# Tuning a minibinder against a thermonuclease family protein

Target, a thermonuclease family protein from a Deltaproteobacteria bacterium: MCGPSSAVVSRIIDGDTIELENGLKVRYLMVNAPETTGGKNECYGSNAVMFNTDLVLNQTVELEYDVECQDRFGRTLAFVSVGGVEVNSLMIERGYGCLLHIPPDGADRLAEFKALESAAKTAKKGLWGQCDPIPCN

Starting minibinder, 69 residues: QEVRESDRRLFRRYERYVRERLREMGLDELAEEVAERFRKAEGYSDASFDRLLVLAMRILSEARRRARR

Here is the predicted structure of the unmutated complex.
């Protein structure tokens, strides 16, 4: 039990990180959105932030946890869904982030996520069609 | 760039998911409205589809919130 099974999102940190009403910071498993914090302004980063915001801010989301509860920065690691649609895979599928896999988390989902990223690259979705160089690799 | 066959399959998957979830909650008219908007979006740009997807997911999320009361 790494955290709640559902919660309201109170703040958007960046394209792959949110804050819940209880103050818990959640990092999307498998997703690396282009950076917009720490003095960085990578291509498509603001687009990823806006997509994330439009999708989850002030919404009730559902959280699924995998092996590790937190990363080294104390952020909760989760697959996050709104309306029963998983945000993590959607971000990859629509080109708002690159696949980031840090074992052991998400290992049994890796082939699925690789396929989503490959399809997004081929179709030139989001960052794959708008950025040169590609920001998150 | 226009909608591709793989995009049409994606649209149908999400449309079916949202429609079925709304119908499970007794919101059949809303489910049909969402489904119709997804069908019309097959010729749209990626950006237009993404906006529709966000709207549909917000509708479903609000429906679920109300059902928990």

The target site combines a hydrophobic patch (F51, L55, V82, V85 and L90) with a charged flank (E93, R94 and K125) and a polar edge (D54, Q59 and E62). Below, target residues are labeled as such, and all others belong to the binder.

Binder helix 1 lays Y14 and Y17 against target V85 and extends along the charged flank. Helix 3 sets V54 and M57 on the hydrophobic patch, while D50 pairs with target R94.

All structures here are modeled, so every binding effect is a prediction rather than a measurement. Each trial mutates the baseline, the best design so far.

## Trial 1: Y14D, Y17L, F49K and R58Q

The Y14D/Y17L/F49K/R58Q variant's predicted affinity sinks below the baseline's. Originally, Y14 lies against target V85, L90 and E93, Y17 covers target G84 and V85, F49 grazes target R94, and R58 hydrogen-bonds to the target D54 backbone. The variant cannot be placed reliably. Removing the tyrosine rings may uncover hydrophobic surface, but no mutation can be blamed alone.

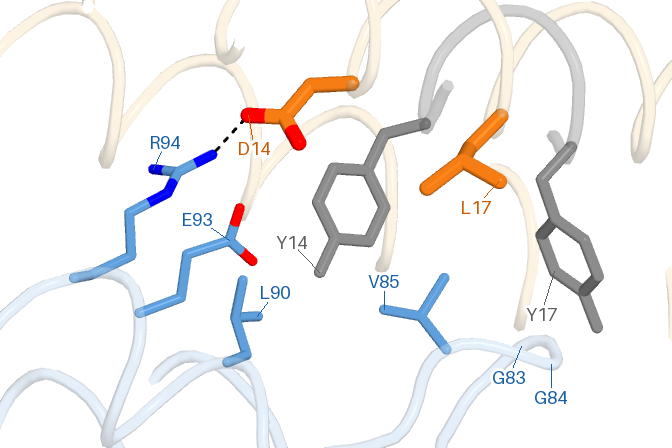
Y14D and Y17L near target G84, V85, L90 and E93, with old side chains gray, new ones orange and target residues blue. Throughout, dashed lines are the polar contacts of just the one model drawn; the description keeps to bonds found in a majority of the models.

## Trial 2: M57L

Relative to the baseline, M57L is predicted to bind better. Methionine reaches target L55, V82, V85 and L90, whereas leucine keeps only target V85. Nearby, R58 shifts its packing from target D54 to target Q59. These contacts do not explain the gain, though the less flexible leucine may cost less to immobilize. M57L is carried forward.

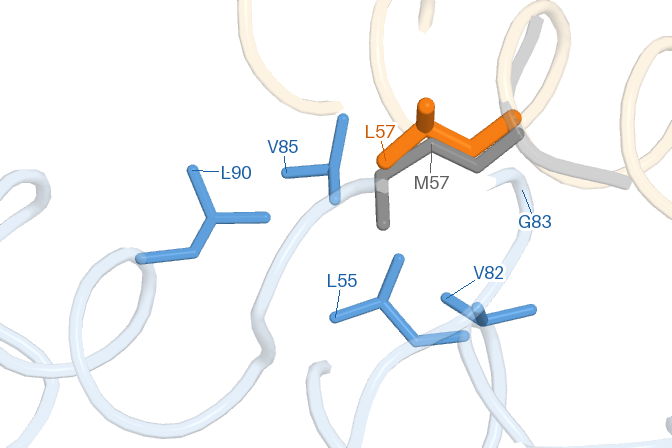
M57L beside target L55, V82, V85 and L90.

## Trial 3: R13K, D50V and R65T

The interaction made by the R13K/D50V/R65T variant is predicted to lose much of the baseline's strength. In the baseline, R13 pairs with target E93 and R65 brushes target T60. D50 rests against target F51, forms a salt bridge with target R94 and hydrogen-bonds to target Y96. Valine cannot supply those polar bonds, a plausible cause, although the variant yields no dependable bound structure.

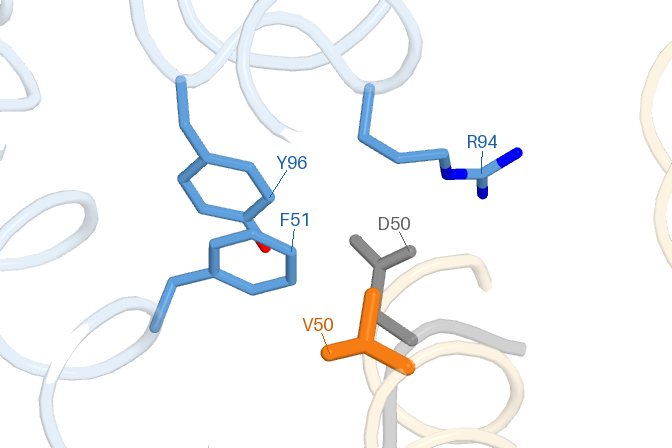
D50V with target F51, R94 and Y96.

## Trial 4: Y14G, F49W and D50Y

In the model, the Y14G/F49W/D50Y variant looks like a far worse binder than the baseline. Its position on the target is uncertain. Glycine removes the ring covering target V85 and may destabilize helix 1. Tryptophan enlarges a side chain already touching target R94, while tyrosine removes the charge that pairs with that arginine. Any of these could contribute.

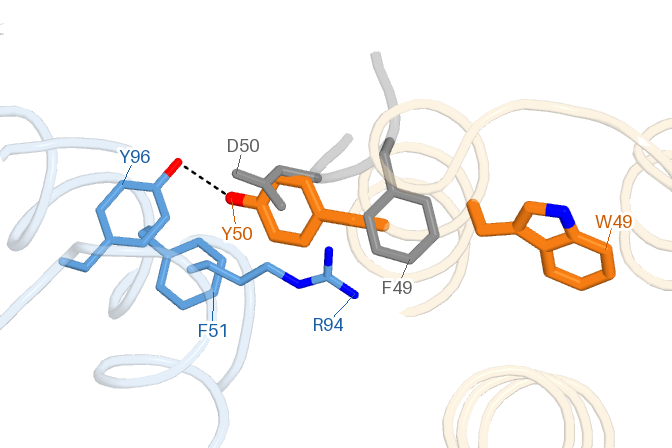
D50Y and F49W near target F51, R94 and Y96.

## Trial 5: V54A

Judged against the baseline, the V54A variant's predicted hold on the target is firmer. Valine contacts target F51, D54 and L55, and alanine gives up only the phenylalanine. Meanwhile, D50 gains packing against target R94, R58 settles against target D54, and R68 pairs with target E62. A smaller, helix-favoring residue may let helix 3 seat more closely. V54A joins the baseline.

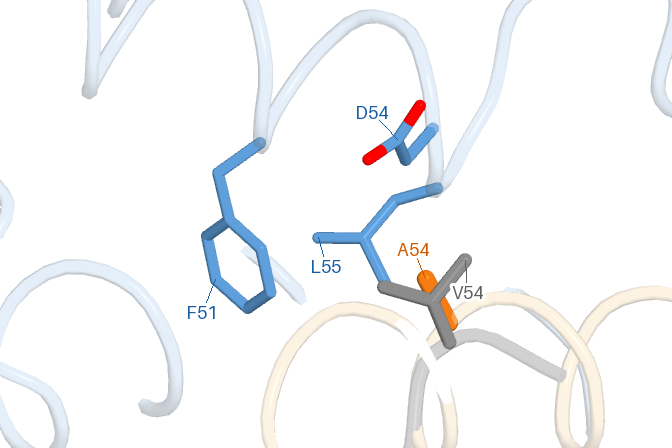
V54A facing target F51, D54 and L55.

## Trial 6: L10F, F49L, S61A and R64M

The L10F/F49L/S61A/R64M variant's computed affinity rises above the baseline's. F10 spans target E93 and R94, where leucine reached only the glutamate. L49 withdraws from target R94, which gains packing from F11 and a salt bridge from D7. A61 loses serine's hydrogen bond to the target T60 backbone, and M64 keeps the contact with target G83.

Aromatic rings can pack well along an arginine, so the rearrangement around target R94 may explain the gain. The separate effects are unknown, and all four mutations are retained.

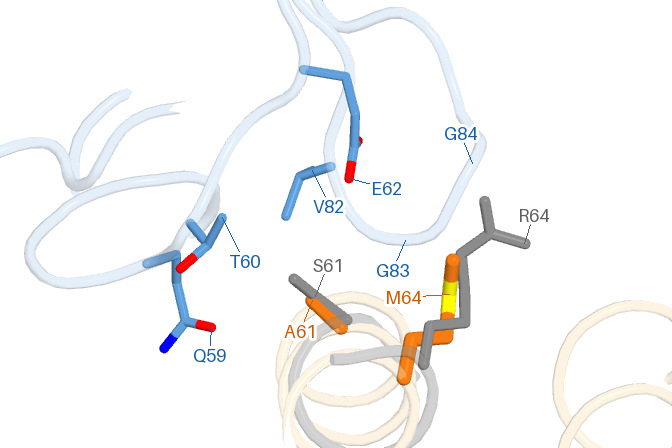
S61A and R64M near target Q59, T60, V82 and G83.

## Trial 7: F11Q

Relative to the baseline, F11Q is predicted to bind worse. The phenylalanine ring lies against target R94, but glutamine finds no lasting contact. A new salt bridge from D46 to that arginine apparently fails to compensate, suggesting that the ring's packing matters. F11 stays.

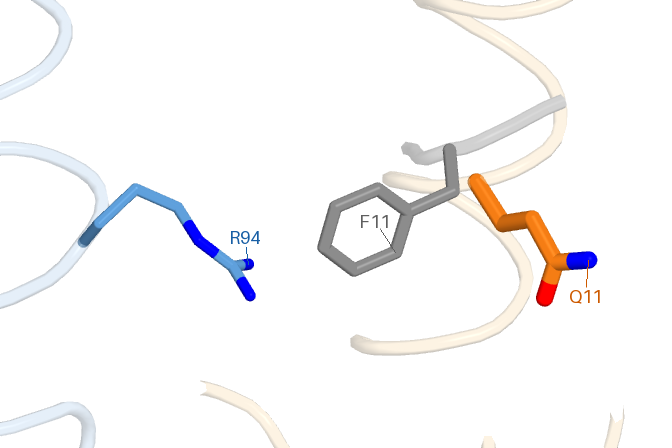
F11Q beside target R94.

## Trial 8: V3I, D7S, F10Y and R58H

The interaction made by the V3I/D7S/F10Y/R58H variant is expected to lose strength against the baseline. I3 extends valine's contact with target A123 to target K124. S7 trades salt bridges with target R94 and K125 for a hydrogen bond to the lysine, and Y10 also leaves the arginine for the lysine. H58, like R58, bonds to the target backbone around D54. Reduced engagement of target R94 may outweigh the added contacts.

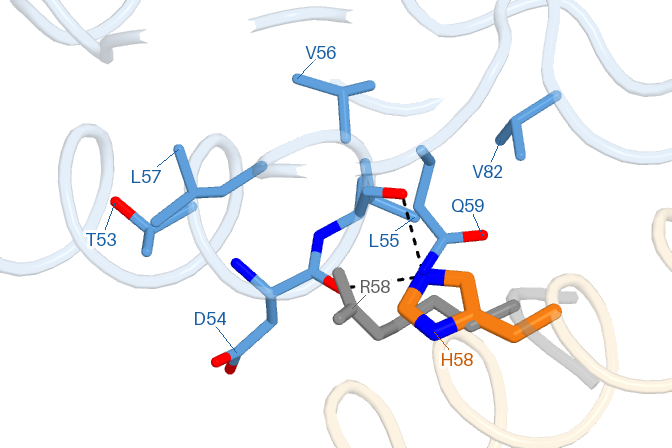
R58H near target D54, L55, L57 and Q59.

## Trial 9: D50Y, A54N, L57K and M64F

As modeled, the D50Y/A54N/L57K/M64F variant looks like a much poorer binder than the baseline. No trustworthy complex emerges, so only the old contacts offer clues. Y50 removes the charge facing target R94, N54 adds bulk beside target D54 and L55, K57 brings charge toward hydrophobic target V85, and F64 puts a rigid ring by target G83. Several penalties may add together.

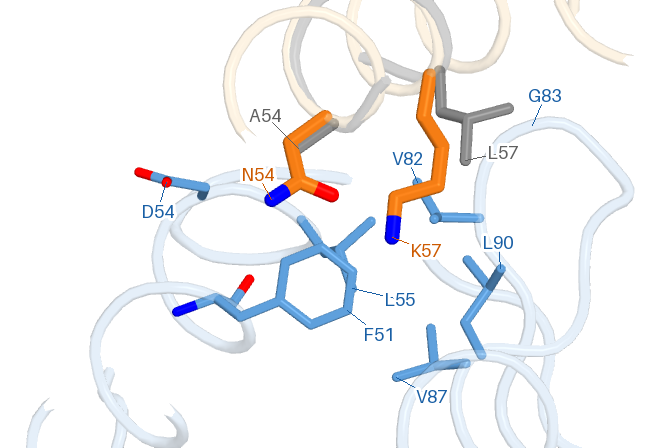
L57K and A54N, overlaid on the earlier design's pose, near target D54, L55, V82 and L90.

## Trial 10: F11Y

Judged against the baseline, the F11Y variant's computed hold on the target is looser. Tyrosine preserves the packing against target R94 and adds a hydrogen bond to it, so the contacts do not account for the loss. Stripping water from the hydroxyl may cost more than the new bond returns. Phenylalanine is kept.

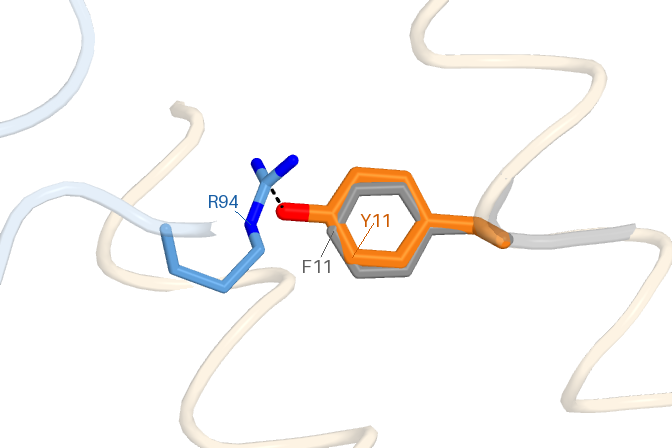
F11Y next to target R94.

## Trial 11: D7N, D50Q, R58Y and E62A

The D7N/D50Q/R58Y/E62A variant's predicted affinity sinks far below the baseline's. Its binding geometry is unresolved. The amides neutralize D7 and D50, which both pair with target R94. Tyrosine replaces an arginine bonded to the backbone of target D54 and L57, and alanine replaces a glutamate that merely skims target Q59. Lost charge pairing is one possible explanation.

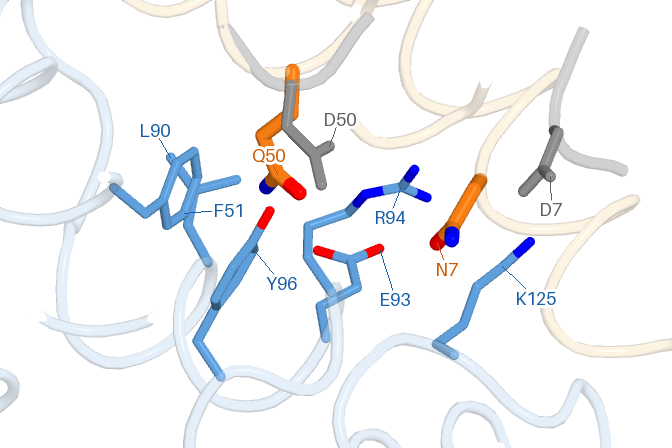
D50Q and D7N, overlaid on the earlier design's pose, with target F51, R94, Y96 and K125.

## Trial 12: S6H, Y14H and R65E

Relative to the baseline, S6H/Y14H/R65E is expected to bind better. H6, like the serine, makes no persistent contact. H14 keeps tyrosine's contact with target V85 but loses target L90. E65 rests against target T60, which arginine only brushed, and binder E62 now packs and hydrogen-bonds with target Q59. A closer fit along the polar edge may be responsible, though no mutation is isolated. All three go forward.

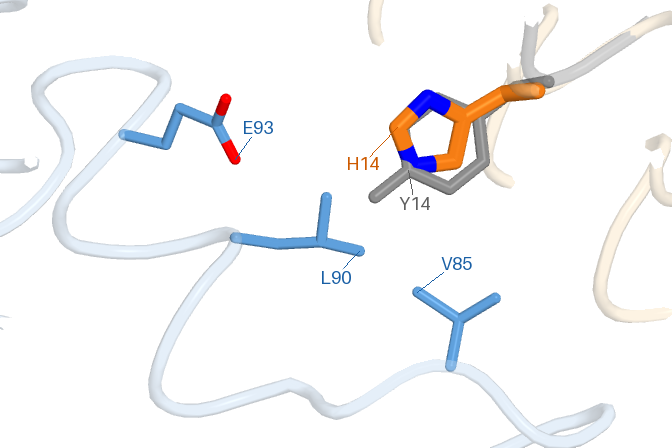
Y14H beside target V85, L90 and E93.

## Trial 13: F11Y, H14D, R51H and L60A

The interaction made by the F11Y/H14D/R51H/L60A variant is predicted to weaken sharply against the baseline. Y11 loses touch with target R94, while D14 abandons target V85 to pair with that arginine. H51 reduces a salt bridge with target D54 to a hydrogen bond, and A60 scarcely reaches target G83, where leucine packed. V3 also leaves target A123 and D7 loses its salt bridges, suggesting that helix 1 is displaced.

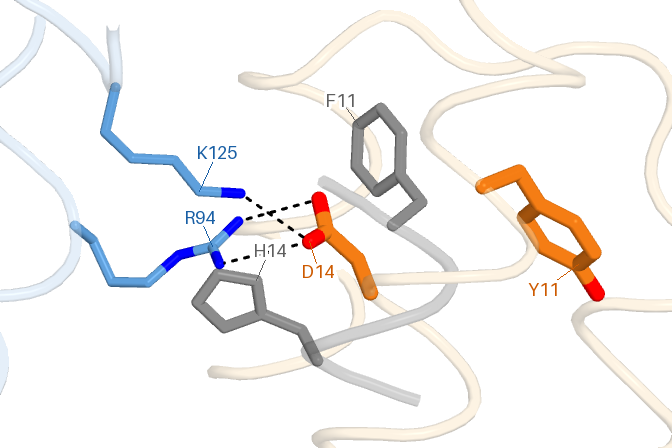
H14D and F11Y near target R94 and K125, with the old binder overlaid on the new pose.

## Trial 14: D7N

In the prediction, the D7N variant looks like neither a better nor a worse binder than the baseline. Aspartate's salt bridges with target R94 and K125 become hydrogen bonds to the same partners. A neutral group of similar shape thus seems sufficient here. The baseline keeps D7.

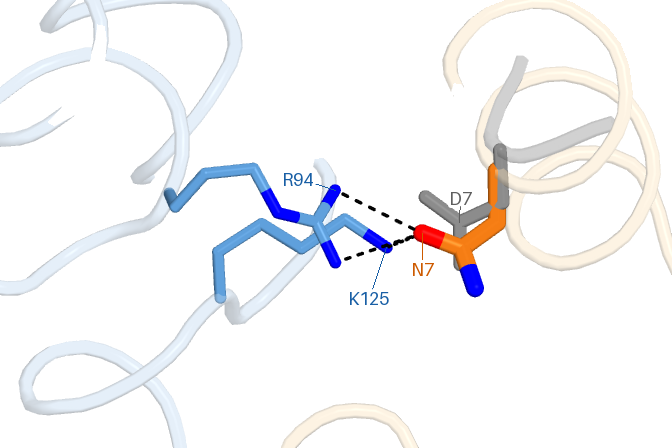
D7N with target R94 and K125.

## Trial 15: H14F, A47N, D50E and R68E

Judged against the baseline, the H14F/A47N/D50E/R68E variant's modeled hold on the target is far looser. F14 only grazes target V85, N47 loses alanine's faint contact with target Y96, and E68 forfeits the salt bridge to target E62. E50 still pairs with target R94 and touches target Y96, but no longer hydrogen-bonds to that tyrosine or contacts target F51. Length may therefore matter alongside charge at position 50, although the accompanying mutations cloud the inference.

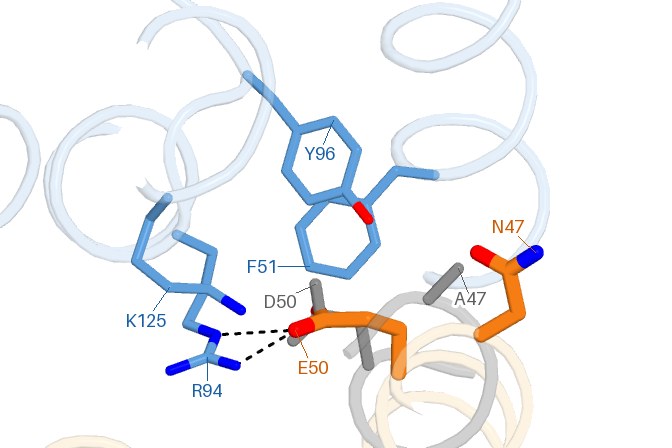
D50E and A47N near target F51, R94 and Y96.

## Trial 16: S48E

The S48E variant's computed affinity stays about level with the baseline's. Neither serine nor glutamate at this helix 3 position steadily engages the target, so the added charge presumably meets solvent. The mutation is not adopted.

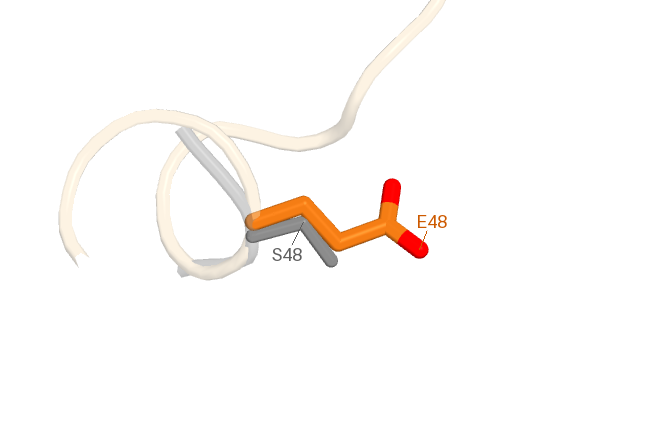
S48E, with no target residue near enough to be drawn.

## Trial 17: V3S, D7N, E36G and E42K

Relative to the baseline, V3S/D7N/E36G/E42K is predicted to bind better. S3 exchanges valine's packing against target A123 for backbone and side-chain hydrogen bonding with target K125. N7 again replaces salt bridges with hydrogen bonds, and H6 now settles against target E93, A119 and A123. Positions 36, in helix 2, and 42, in a loop, remain outside the interface.

Because D7N alone appears neutral, a reseating of helix 1 around S3 is a reasonable explanation, though the other mutations may act indirectly. All four are retained.

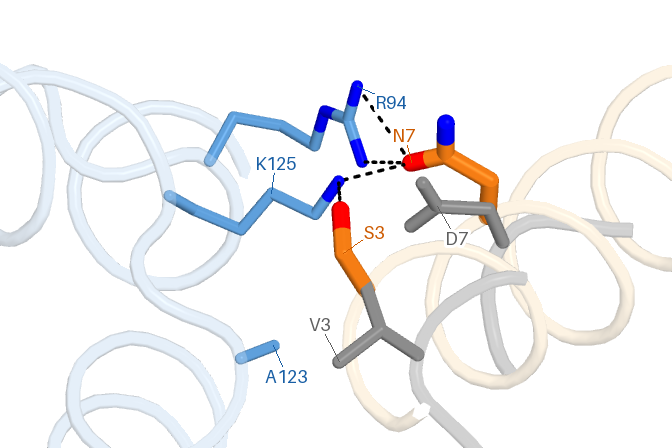
D7N and V3S beside target R94, A123 and K125.

## Trial 18: F10M, F11Y and A61L

The interaction made by the F10M/F11Y/A61L variant is expected to lose a great deal of strength against the baseline. M10 keeps target E93 and R94 but lacks phenylalanine's contact with target L90. Y11 adds a hydrogen bond to target R94, and L61 rests against target Q59, which alanine hardly reached. S3 also loses its bonds to target K125. F11Y is already unfavorable alone, and the other changes may deepen that penalty.

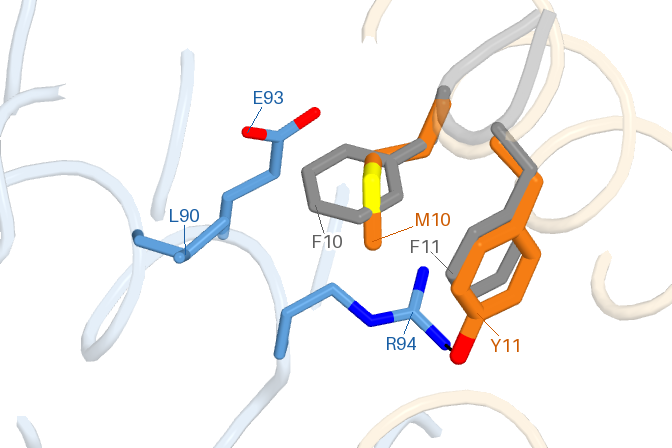
F10M and F11Y with target L90, E93 and R94.

## Trial 19: A54D

In the model, the A54D variant looks like a far worse binder than the baseline. Alanine fits against target D54 and L55, whereas the variant has no convincing bound arrangement. A larger, negative side chain would plausibly crowd this spot and repel the target's aspartate, consistent with the earlier preference for alanine over valine. A54 stays.

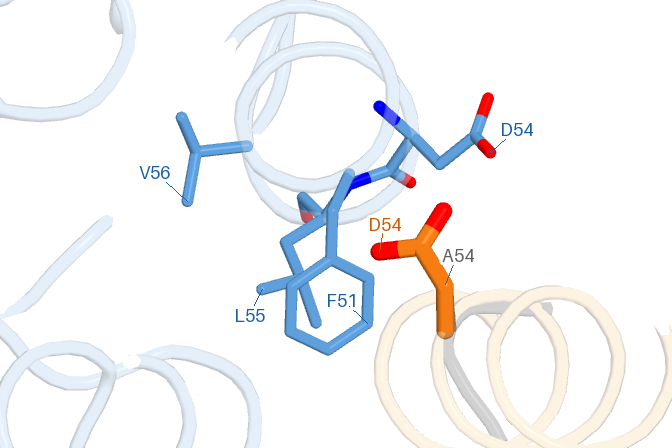
A54D, overlaid on the earlier design's pose, near target F51, D54 and L55.

## The resulting design and what the target favors

The best design comes from trial 17 and is predicted to bind far better than the start. It carries V3S, S6H, D7N, L10F, Y14H, E36G, E42K, F49L, V54A, M57L, S61A, R64M and R65E.

Final sequence: QESREHNRRFFRRHERYVRERLREMGLDELAEEVAGRFRKAKGYSDASLDRLLALALRILAEAMERARR

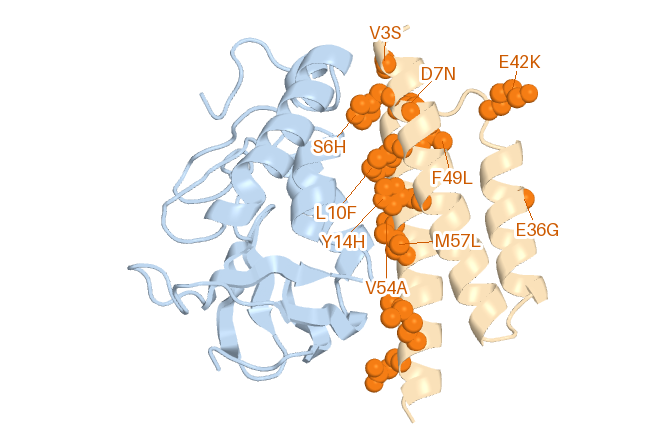
The final complex, with the target pale blue, the binder pale orange and side chains that differ from the start as orange spheres.

The predictions favor a binder that surrounds target R94 with phenylalanines at positions 10 and 11 and aspartate at 50. The evidence is direct for F11, where glutamine and tyrosine each fall short. Every variant replacing D50 fares far worse, but each also carries other mutations. Nearby, short polar side chains at 3 and 7 suit target K125, and position 7 need not be charged.

On the hydrophobic patch, single mutations favor alanine at 54 and leucine at 57. The polar rings of H14 and Y17 cover target V85, while L60 and M64 lie against target G83. Around the rim, R13 pairs with target E93, R51 and R58 engage target D54, and binder E62 and E65 meet target Q59 and T60, though none of these is tested alone.

The predictions argue against bulk or negative charge at 54 and added polarity at 11. More tentatively, they discourage replacing D50, removing the ring at 14 or placing a charge at 57.